Exposed carboxylates and nonpolar side chains lie side by side at this site on a Rieske domain-containing protein from a Gammaproteobacteria bacterium. Such a surface poses a chemical problem, because covering the nonpolar groups also tends to strip water from their charged neighbours. A helical minibinder of 78 residues was varied against it in steps, each made on the best design so far, called the reference. Every structure and binding verdict here came from computation rather than experiment.

Target sequence: MTHILCKTSDIEDPGSKSFELKIKRKAQQIFVVHKEGEFFAYYNNCPHTRATLEWQEDQFLDLDKALIQCATHDALFLIDSGECIAGPCVGESLQSLPLIIDSGQIVLNL

Starting binder sequence: GPNYAAAFAKLSPGERRQALATEQQAFEKIRRRARRLLAEYMYYRRKGDVAGMDRALQDYVRAQRTLRVIELKIRLLQ

This is the structural model for those sequences.
Amino acid sequence: MTHILCKTSDIEDPGSKSFELKIKRKAQQIFVVHKEGEFFAYYNNCPHTRATLEWQEDQFLDLDKALIQCATHDALFLIDSGECIAGPCVGESLQSLPLIIDSGQIVLNL
Amino acid sequence: GPNYAAAFAKLSPGERRQALATEQQAFEKIRRRARRLLAEYMYYRRKGDVAGMDRALQDYVRAQRTLRVIELKIRLLQ
Repeated sequence: MTHILCKTSDIEDPGSKSFELKIKRKAQQIFVVHKEGEFFAYYNNCPHTRATLEWQEDQFLDLDKALIQCATHDALFLIDSGECIAGPCVGESLQSLPLIIDSGQIVLNL
Repeated sequence: GPNYAAAFAKLSPGERRQALATEQQAFEKIRRRARRLLAEYMYYRRKGDVAGMDRALQDYVRAQRTLRVIELKIRLLQ
């Protein structure tokens, strides 16, 4: 199943944006991070509490925009792998989602 | 913690502009330090130096907390 999310230009570099999609007939929240010309997608739930990560609409990155940050307990995750490197969920990871860039569009390729 | 909104409400327009410039300079300085600390963390991680990783990351988290405080001040001064 494929979902067209947005244009590559709709997400600043660096930047992030959330989406709500139906995956297997369930509403799922995901987010996409744009960093240094690359895009990475993850489910929007923190491994520790399963809470959503953003502290404000579309804001998934720390203030220097180098890491993904969970607002609930300040866990920090590497952008390119989703690995938790700080906070209560060290050793766990965000669940990644496959992306394709097709004609300037970001497409979720499930 | 400190009531920045009340303190900033007492400033003249000129004092607010100066305070804002000061906080913006501090933000950029700490942001650069945070970037260096993350680079150090990645270096130590590549070398398998756990003590170095822990020190750099602890300092990075502390820098991020400082940036949150400065960001709040900037929002209140604008």

The first step put lysine in place of Tyr60, on the binder's third helix. The starting design had no reliably modelled pose, so the tyrosine's partners were unknown. Under this mutation, predicted affinity for the target went up sharply, and the variant became the reference. Lys60 formed salt bridges with target Asp62 and Asp64, which suggests that a positive charge beside the two carboxylates helped to settle the binder in place.

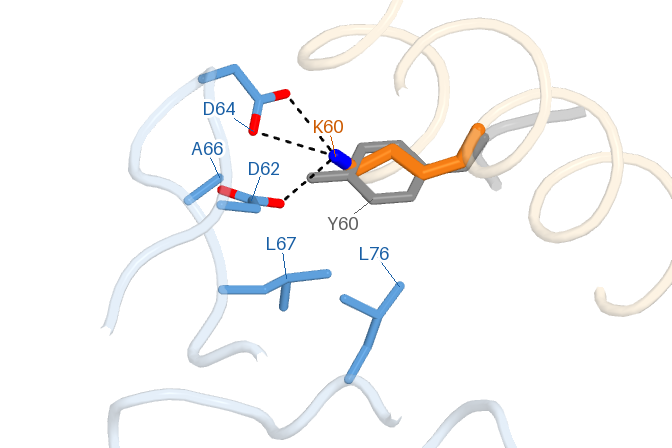
Lysine (orange) in place of binder Tyr60 (gray), with target Asp62, Asp64, Ala66, Leu67 and Leu76 in blue. Here and below, any dashes link polar atoms that lie close in one sampled model; the discussion ignores those that don't recur across predictions.

Next came lysine in place of Arg45, a second-helix residue that formed a salt bridge with target Glu83. The computed consequence for complex formation was a loss, and arginine stayed. Lysine kept the bridge, but binder Gln64 lost a hydrogen bond to the backbone of target Leu63. The shorter side chain may have reached Glu83 at the price of a small shift elsewhere.

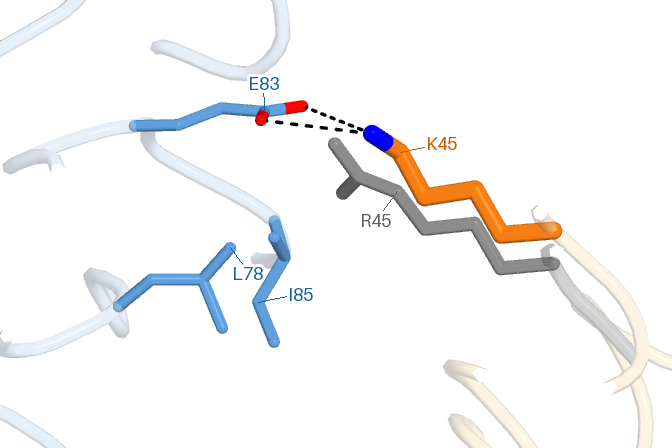
Lysine in place of binder Arg45, with target Leu78, Glu83 and Ile85.

Leucine was then tried in place of Tyr41, which rested against target Ile85 from the second helix. This variant was predicted to bind far worse and was set aside. It could not be placed reliably on the target, perhaps because leucine, although nonpolar, lacks the reach and flat face of the ring.

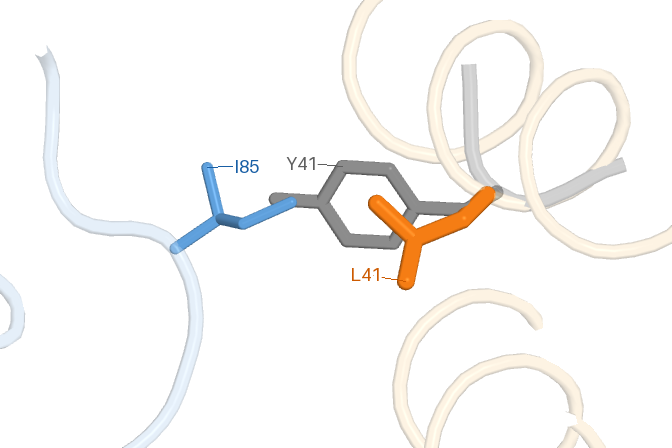
Leucine in place of binder Tyr41, overlaid on the reference pose beside target Ile85.

A step on the third helix combined tyrosine in place of Leu57 with tryptophan in place of Leu67. Binder Leu57 had touched target Ile85 and Ala86, and binder Leu67 had touched target Leu63. Under the pair, modelled affinity fell steeply, so both leucines were kept. No dependable pose emerged. The aromatic rings may have crowded spaces that fitted leucine, though this step could not separate their effects.

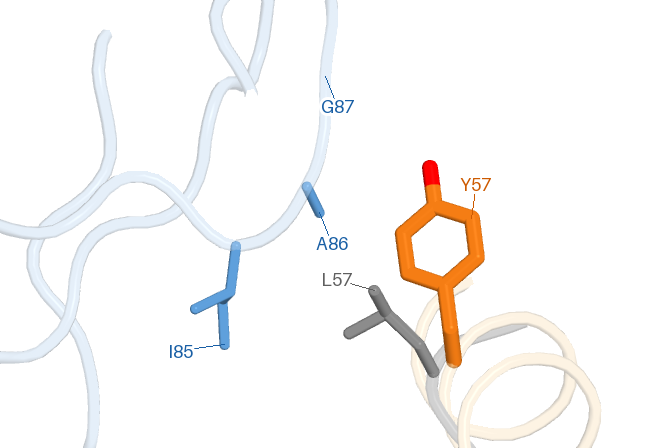
Tyrosine in place of binder Leu57, overlaid on the reference pose with target Ile85, Ala86 and Gly87.

Threonine in place of Tyr41 again altered the binder's contact with target Ile85. The predicted result was a large loss in complex formation, and the reference stood. The variant had no well-defined pose. A short, polar side chain presumably left the isoleucine uncovered, and retaining a hydroxyl did not compensate.

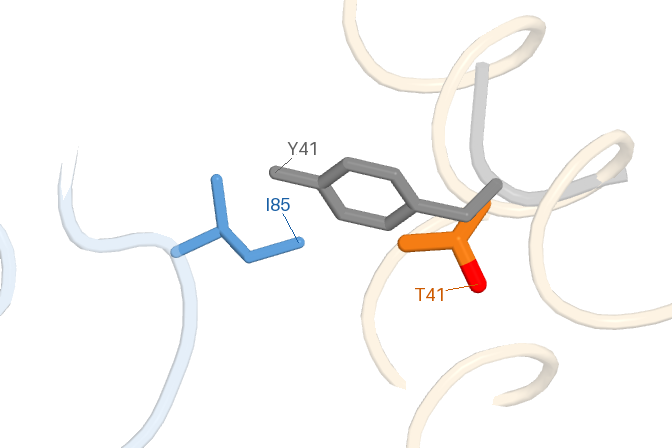
Threonine in place of binder Tyr41, overlaid on the reference pose beside target Ile85.

The following step put glutamate in place of binder Leu67, which lay against target Leu63. The variant was expected to bind worse and was not kept. Glutamate still touched Leu63, but brought its negative charge close to target Asp64. That aspartate lost its salt bridge with binder Lys60 and its contact with binder Arg31, while binder Gln64 traded packing against target Asp62 for target Leu76. Repulsion between the carboxylates probably disturbed this part of the interface.

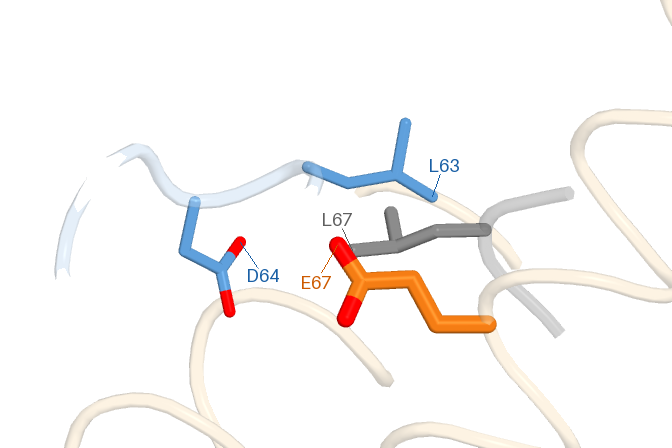
Glutamate in place of binder Leu67, with target Leu63 and Asp64.

Glycine went in place of Leu38, a second-helix residue nestled against target Ala66 and Leu67. Under this mutation, computed affinity dropped sharply, and leucine was retained. No reliable complex was obtained. Glycine removes the nonpolar side chain and also tends to destabilize helices, so either effect could have been responsible.

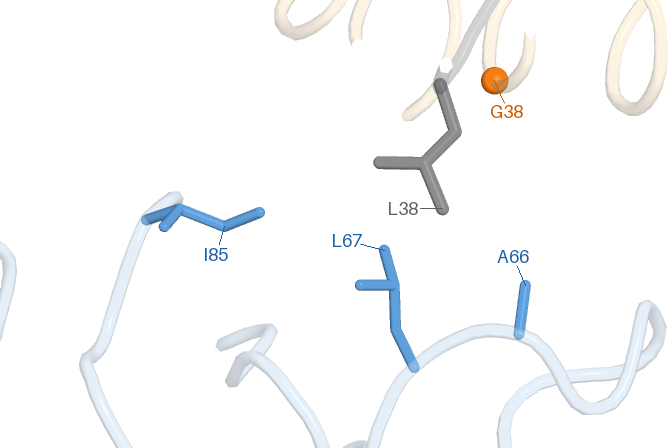
Glycine in place of binder Leu38, with target Ala66, Leu67 and Ile85.

Another step placed valine in place of binder Tyr41, the partner of target Ile85. For modelled complex formation this meant a large loss, and the reference was unchanged. The pose was again uncertain. Since leucine, threonine and valine all fared badly, the likeliest common cause was the absence of a long aromatic side chain, although the roles of tyrosine's ring and hydroxyl were not separated.

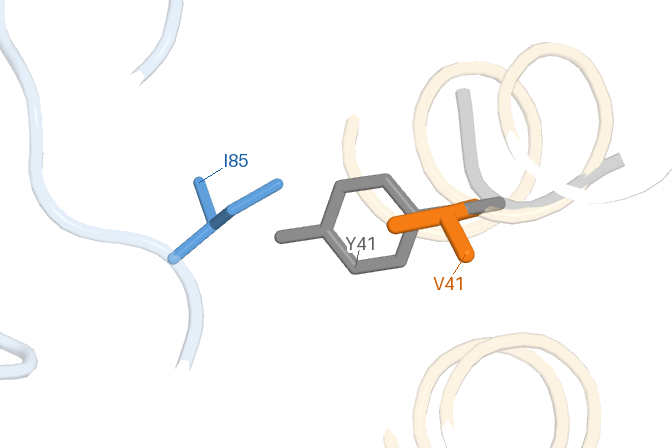
Valine in place of binder Tyr41, overlaid on the reference pose beside target Ile85.

Tryptophan was then tried in place of binder Leu57, which sat against target Ile85 and Ala86. The variant was predicted to bind far worse and was dropped. It gave no trustworthy pose. Tryptophan offers plenty of nonpolar surface, so the difficulty was more plausibly its size and shape against this strand of the target.

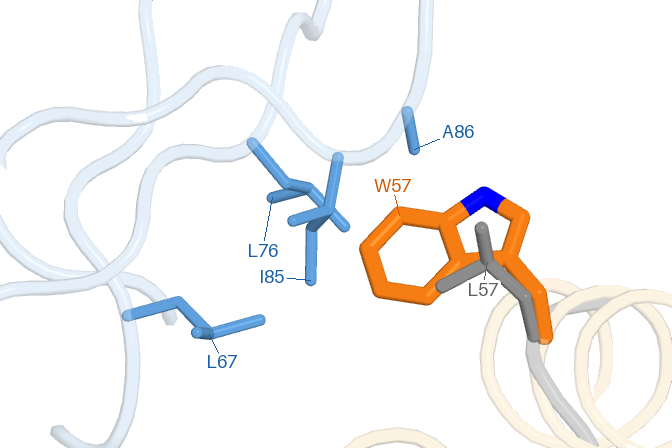
Tryptophan in place of binder Leu57, overlaid on the reference pose with target Leu67, Leu76, Ile85 and Ala86.

Two third-helix mutations came together next, lysine in place of Arg68 and phenylalanine in place of Glu71. Arg68 had leaned on target Leu63 and formed a salt bridge with target Asp74, whereas Glu71 only grazed Leu63. Under these mutations, predicted affinity went up, and both passed into the new reference. Lys68 preserved both of arginine's contacts and Phe71 packed against Leu63, although binder Gln64 lost hydrogen bonds to target Asp64 and the Leu63 backbone. Better burial of the target leucine was a plausible reason, but this step alone could credit neither mutation.

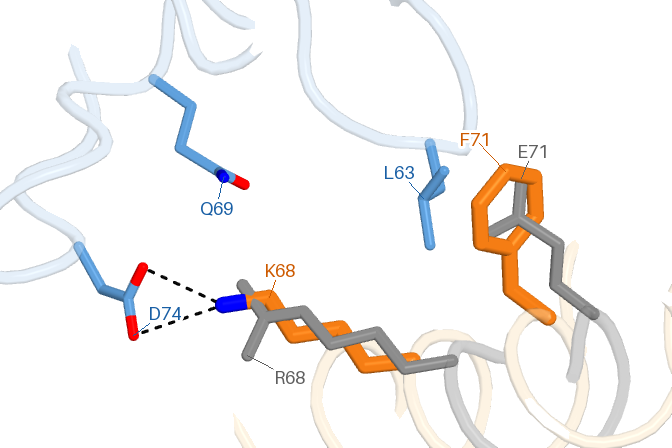
Lysine in place of binder Arg68 and phenylalanine in place of Glu71, with target Leu63, Gln69 and Asp74.

On the same helix, tyrosine in place of Lys60 was paired with arginine in place of Val61. The lysine had bridged target Asp62 and Asp64, and the valine had made only light contact with target Leu76 and Ala86. The computed consequence was a large loss in complex formation, and neither mutation was kept. Tyr60 hydrogen-bonded to Asp62 and touched target Leu67 and Leu76, while Arg61 hydrogen-bonded to the backbone of target His73 and Asp74. Target Asp64 gained a salt bridge with binder Arg35 but lost contact with binder Arg31. The new contacts apparently could not replace the lysine's bridges, in keeping with the first step, though Arg61 may have carried its own cost.

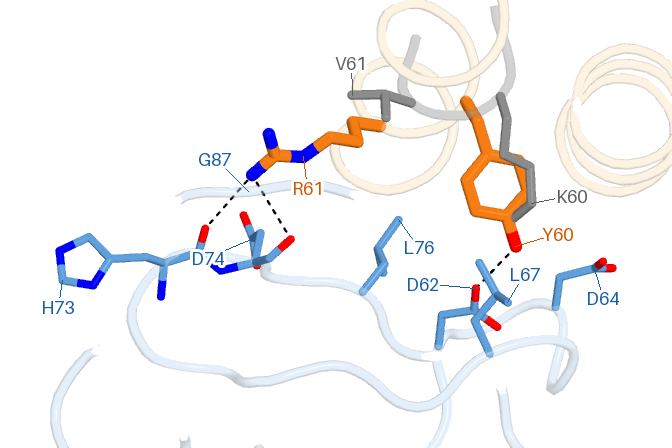
Tyrosine in place of binder Lys60 and arginine in place of Val61, with target Asp62, Asp64, Leu67, His73, Asp74 and Leu76.

The next step put tyrosine in place of Arg31 on the second helix and lysine in place of Gln64 on the third. The old residues had touched target Asp64 and Asp62, respectively. This variant was expected to bind worse, and the reference held. Tyr31 still lay against Asp64, while Lys64 formed a salt bridge with target Asp74 and touched target Leu76. Removing a positive charge near Asp64, or giving up the Asp62 contact, may have outweighed the added bridge.

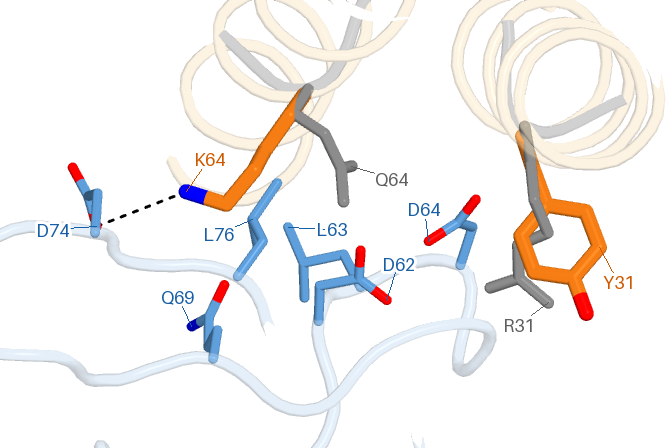
Tyrosine in place of binder Arg31 and lysine in place of Gln64, with target Asp62, Asp64, Asp74 and Leu76.

Tyrosine in place of binder Gln64 was then combined with arginine in place of Lys68. The glutamine had rested on target Asp62, and the lysine had engaged target Leu63 and Asp74. Under this pair, modelled affinity went down steeply, and the variant was discarded. It had no dependable pose. Because arginine had occupied position 68 in earlier, well-defined complexes, suspicion fell mainly on the bulky ring at position 64.

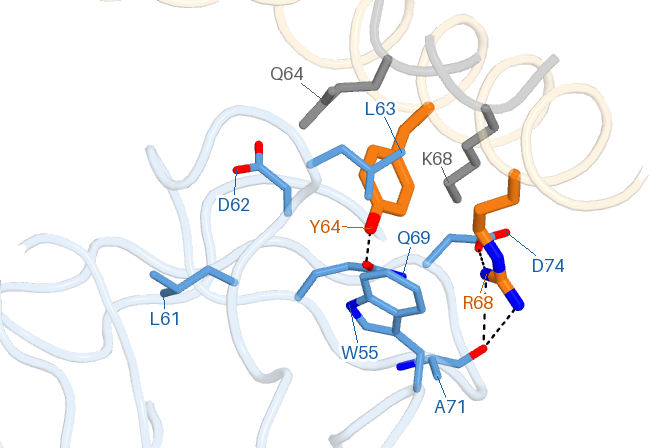
Tyrosine in place of binder Gln64 and arginine in place of Lys68, with target Trp55, Asp62, Leu63, Gln69 and Asp74.

Glutamine in place of Leu57 changed the binder residue facing target Ile85 and Ala86. The predicted effect on complex formation was a large loss, so leucine remained. The variant could not be positioned with confidence. Glutamine is near leucine in size but polar, and together with the tryptophan result this suggested that the position needed both moderate size and nonpolar character.

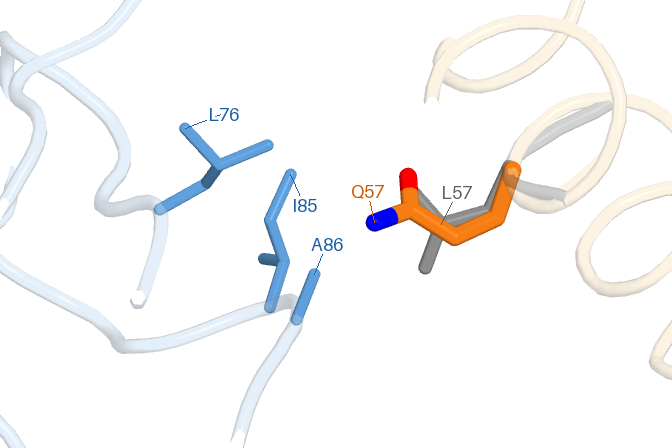
Glutamine in place of binder Leu57, overlaid on the reference pose with target Leu76, Ile85 and Ala86.

Asparagine was tried in place of binder Gln64, which lay against target Asp62. The variant was predicted to bind far better and became the reference. Asn64 formed a hydrogen bond with Asp62, where glutamine had only packed. Being one methylene shorter probably set the amide at a better distance from the carboxylate, with less flexibility to lose on binding.

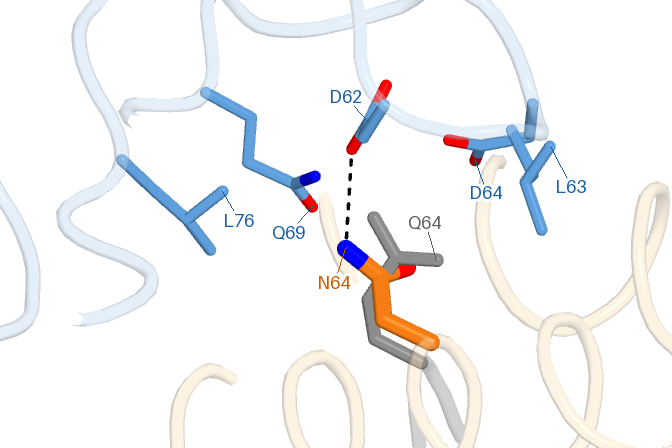
Asparagine in place of binder Gln64, with target Asp62, Leu63, Asp64, Gln69 and Leu76.

Arginine in place of binder Lys68 was then tested alone, where lysine touched target Leu63 and bridged to target Asp74. Under this mutation, computed affinity held about steady, and the reference kept lysine. Arginine made the same contacts, so either long, positive side chain seemed to serve. By inference, Phe71 and Tyr64 were the likelier causes of the earlier paired outcomes, though the surrounding sequences differed.

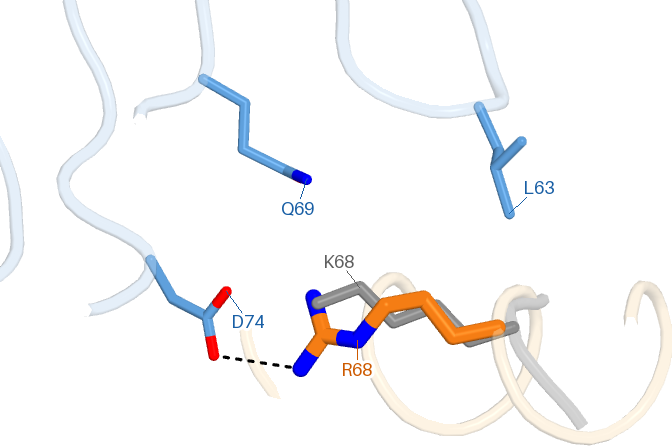
Arginine in place of binder Lys68, with target Leu63, Gln69 and Asp74.

The best design overall carried lysine in place of Tyr60, asparagine in place of Gln64, lysine in place of Arg68 and phenylalanine in place of Glu71. It had a confidently modelled interface and was predicted to bind far better than the start.

Final binder sequence: GPNYAAAFAKLSPGERRQALATEQQAFEKIRRRARRLLAEYMYYRRKGDVAGMDRALQDKVRANRTLKVIFLKIRLLQ

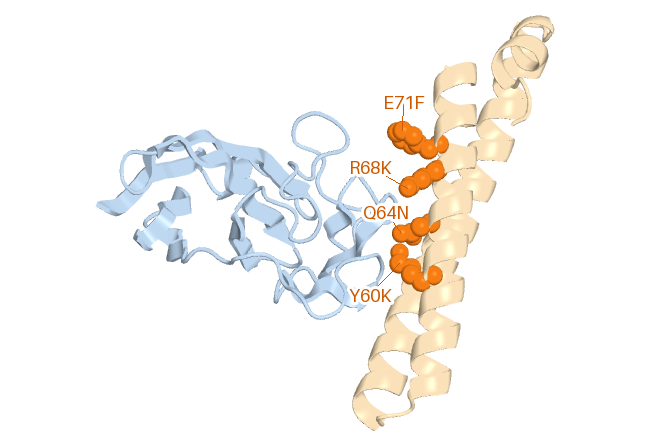
The whole final complex, with the target in pale blue, the binder in pale orange and the side chains that differ from the start as orange spheres.

At the target's acidic loop, the predictions favored lysine at binder position 60, bridging target Asp62 and Asp64, and the short amide of asparagine at position 64, hydrogen-bonded to Asp62. Binder Arg31, Ala34 and Arg35 also surrounded target Asp64, though none was varied alone. Positive partners met the other carboxylates too, with arginine preferred to lysine at position 45 for target Glu83, and either acceptable at position 68 for target Asp74.

For the nonpolar patches, the predictions favored binder Leu38 against target Ala66 and Leu67, binder Tyr41 against target Ile85, and binder Leu57 against target Ile85 and Ala86. Target Leu63 was covered by binder Phe27, Leu67, Lys68 and Phe71, the last of which also reached target Trp55. The models argued against glycine at binder position 38, smaller nonaromatic residues at 41, bulky or polar ones at 57, tyrosine at 60 and probably at 64, and a negative charge at 67, next to the acidic loop.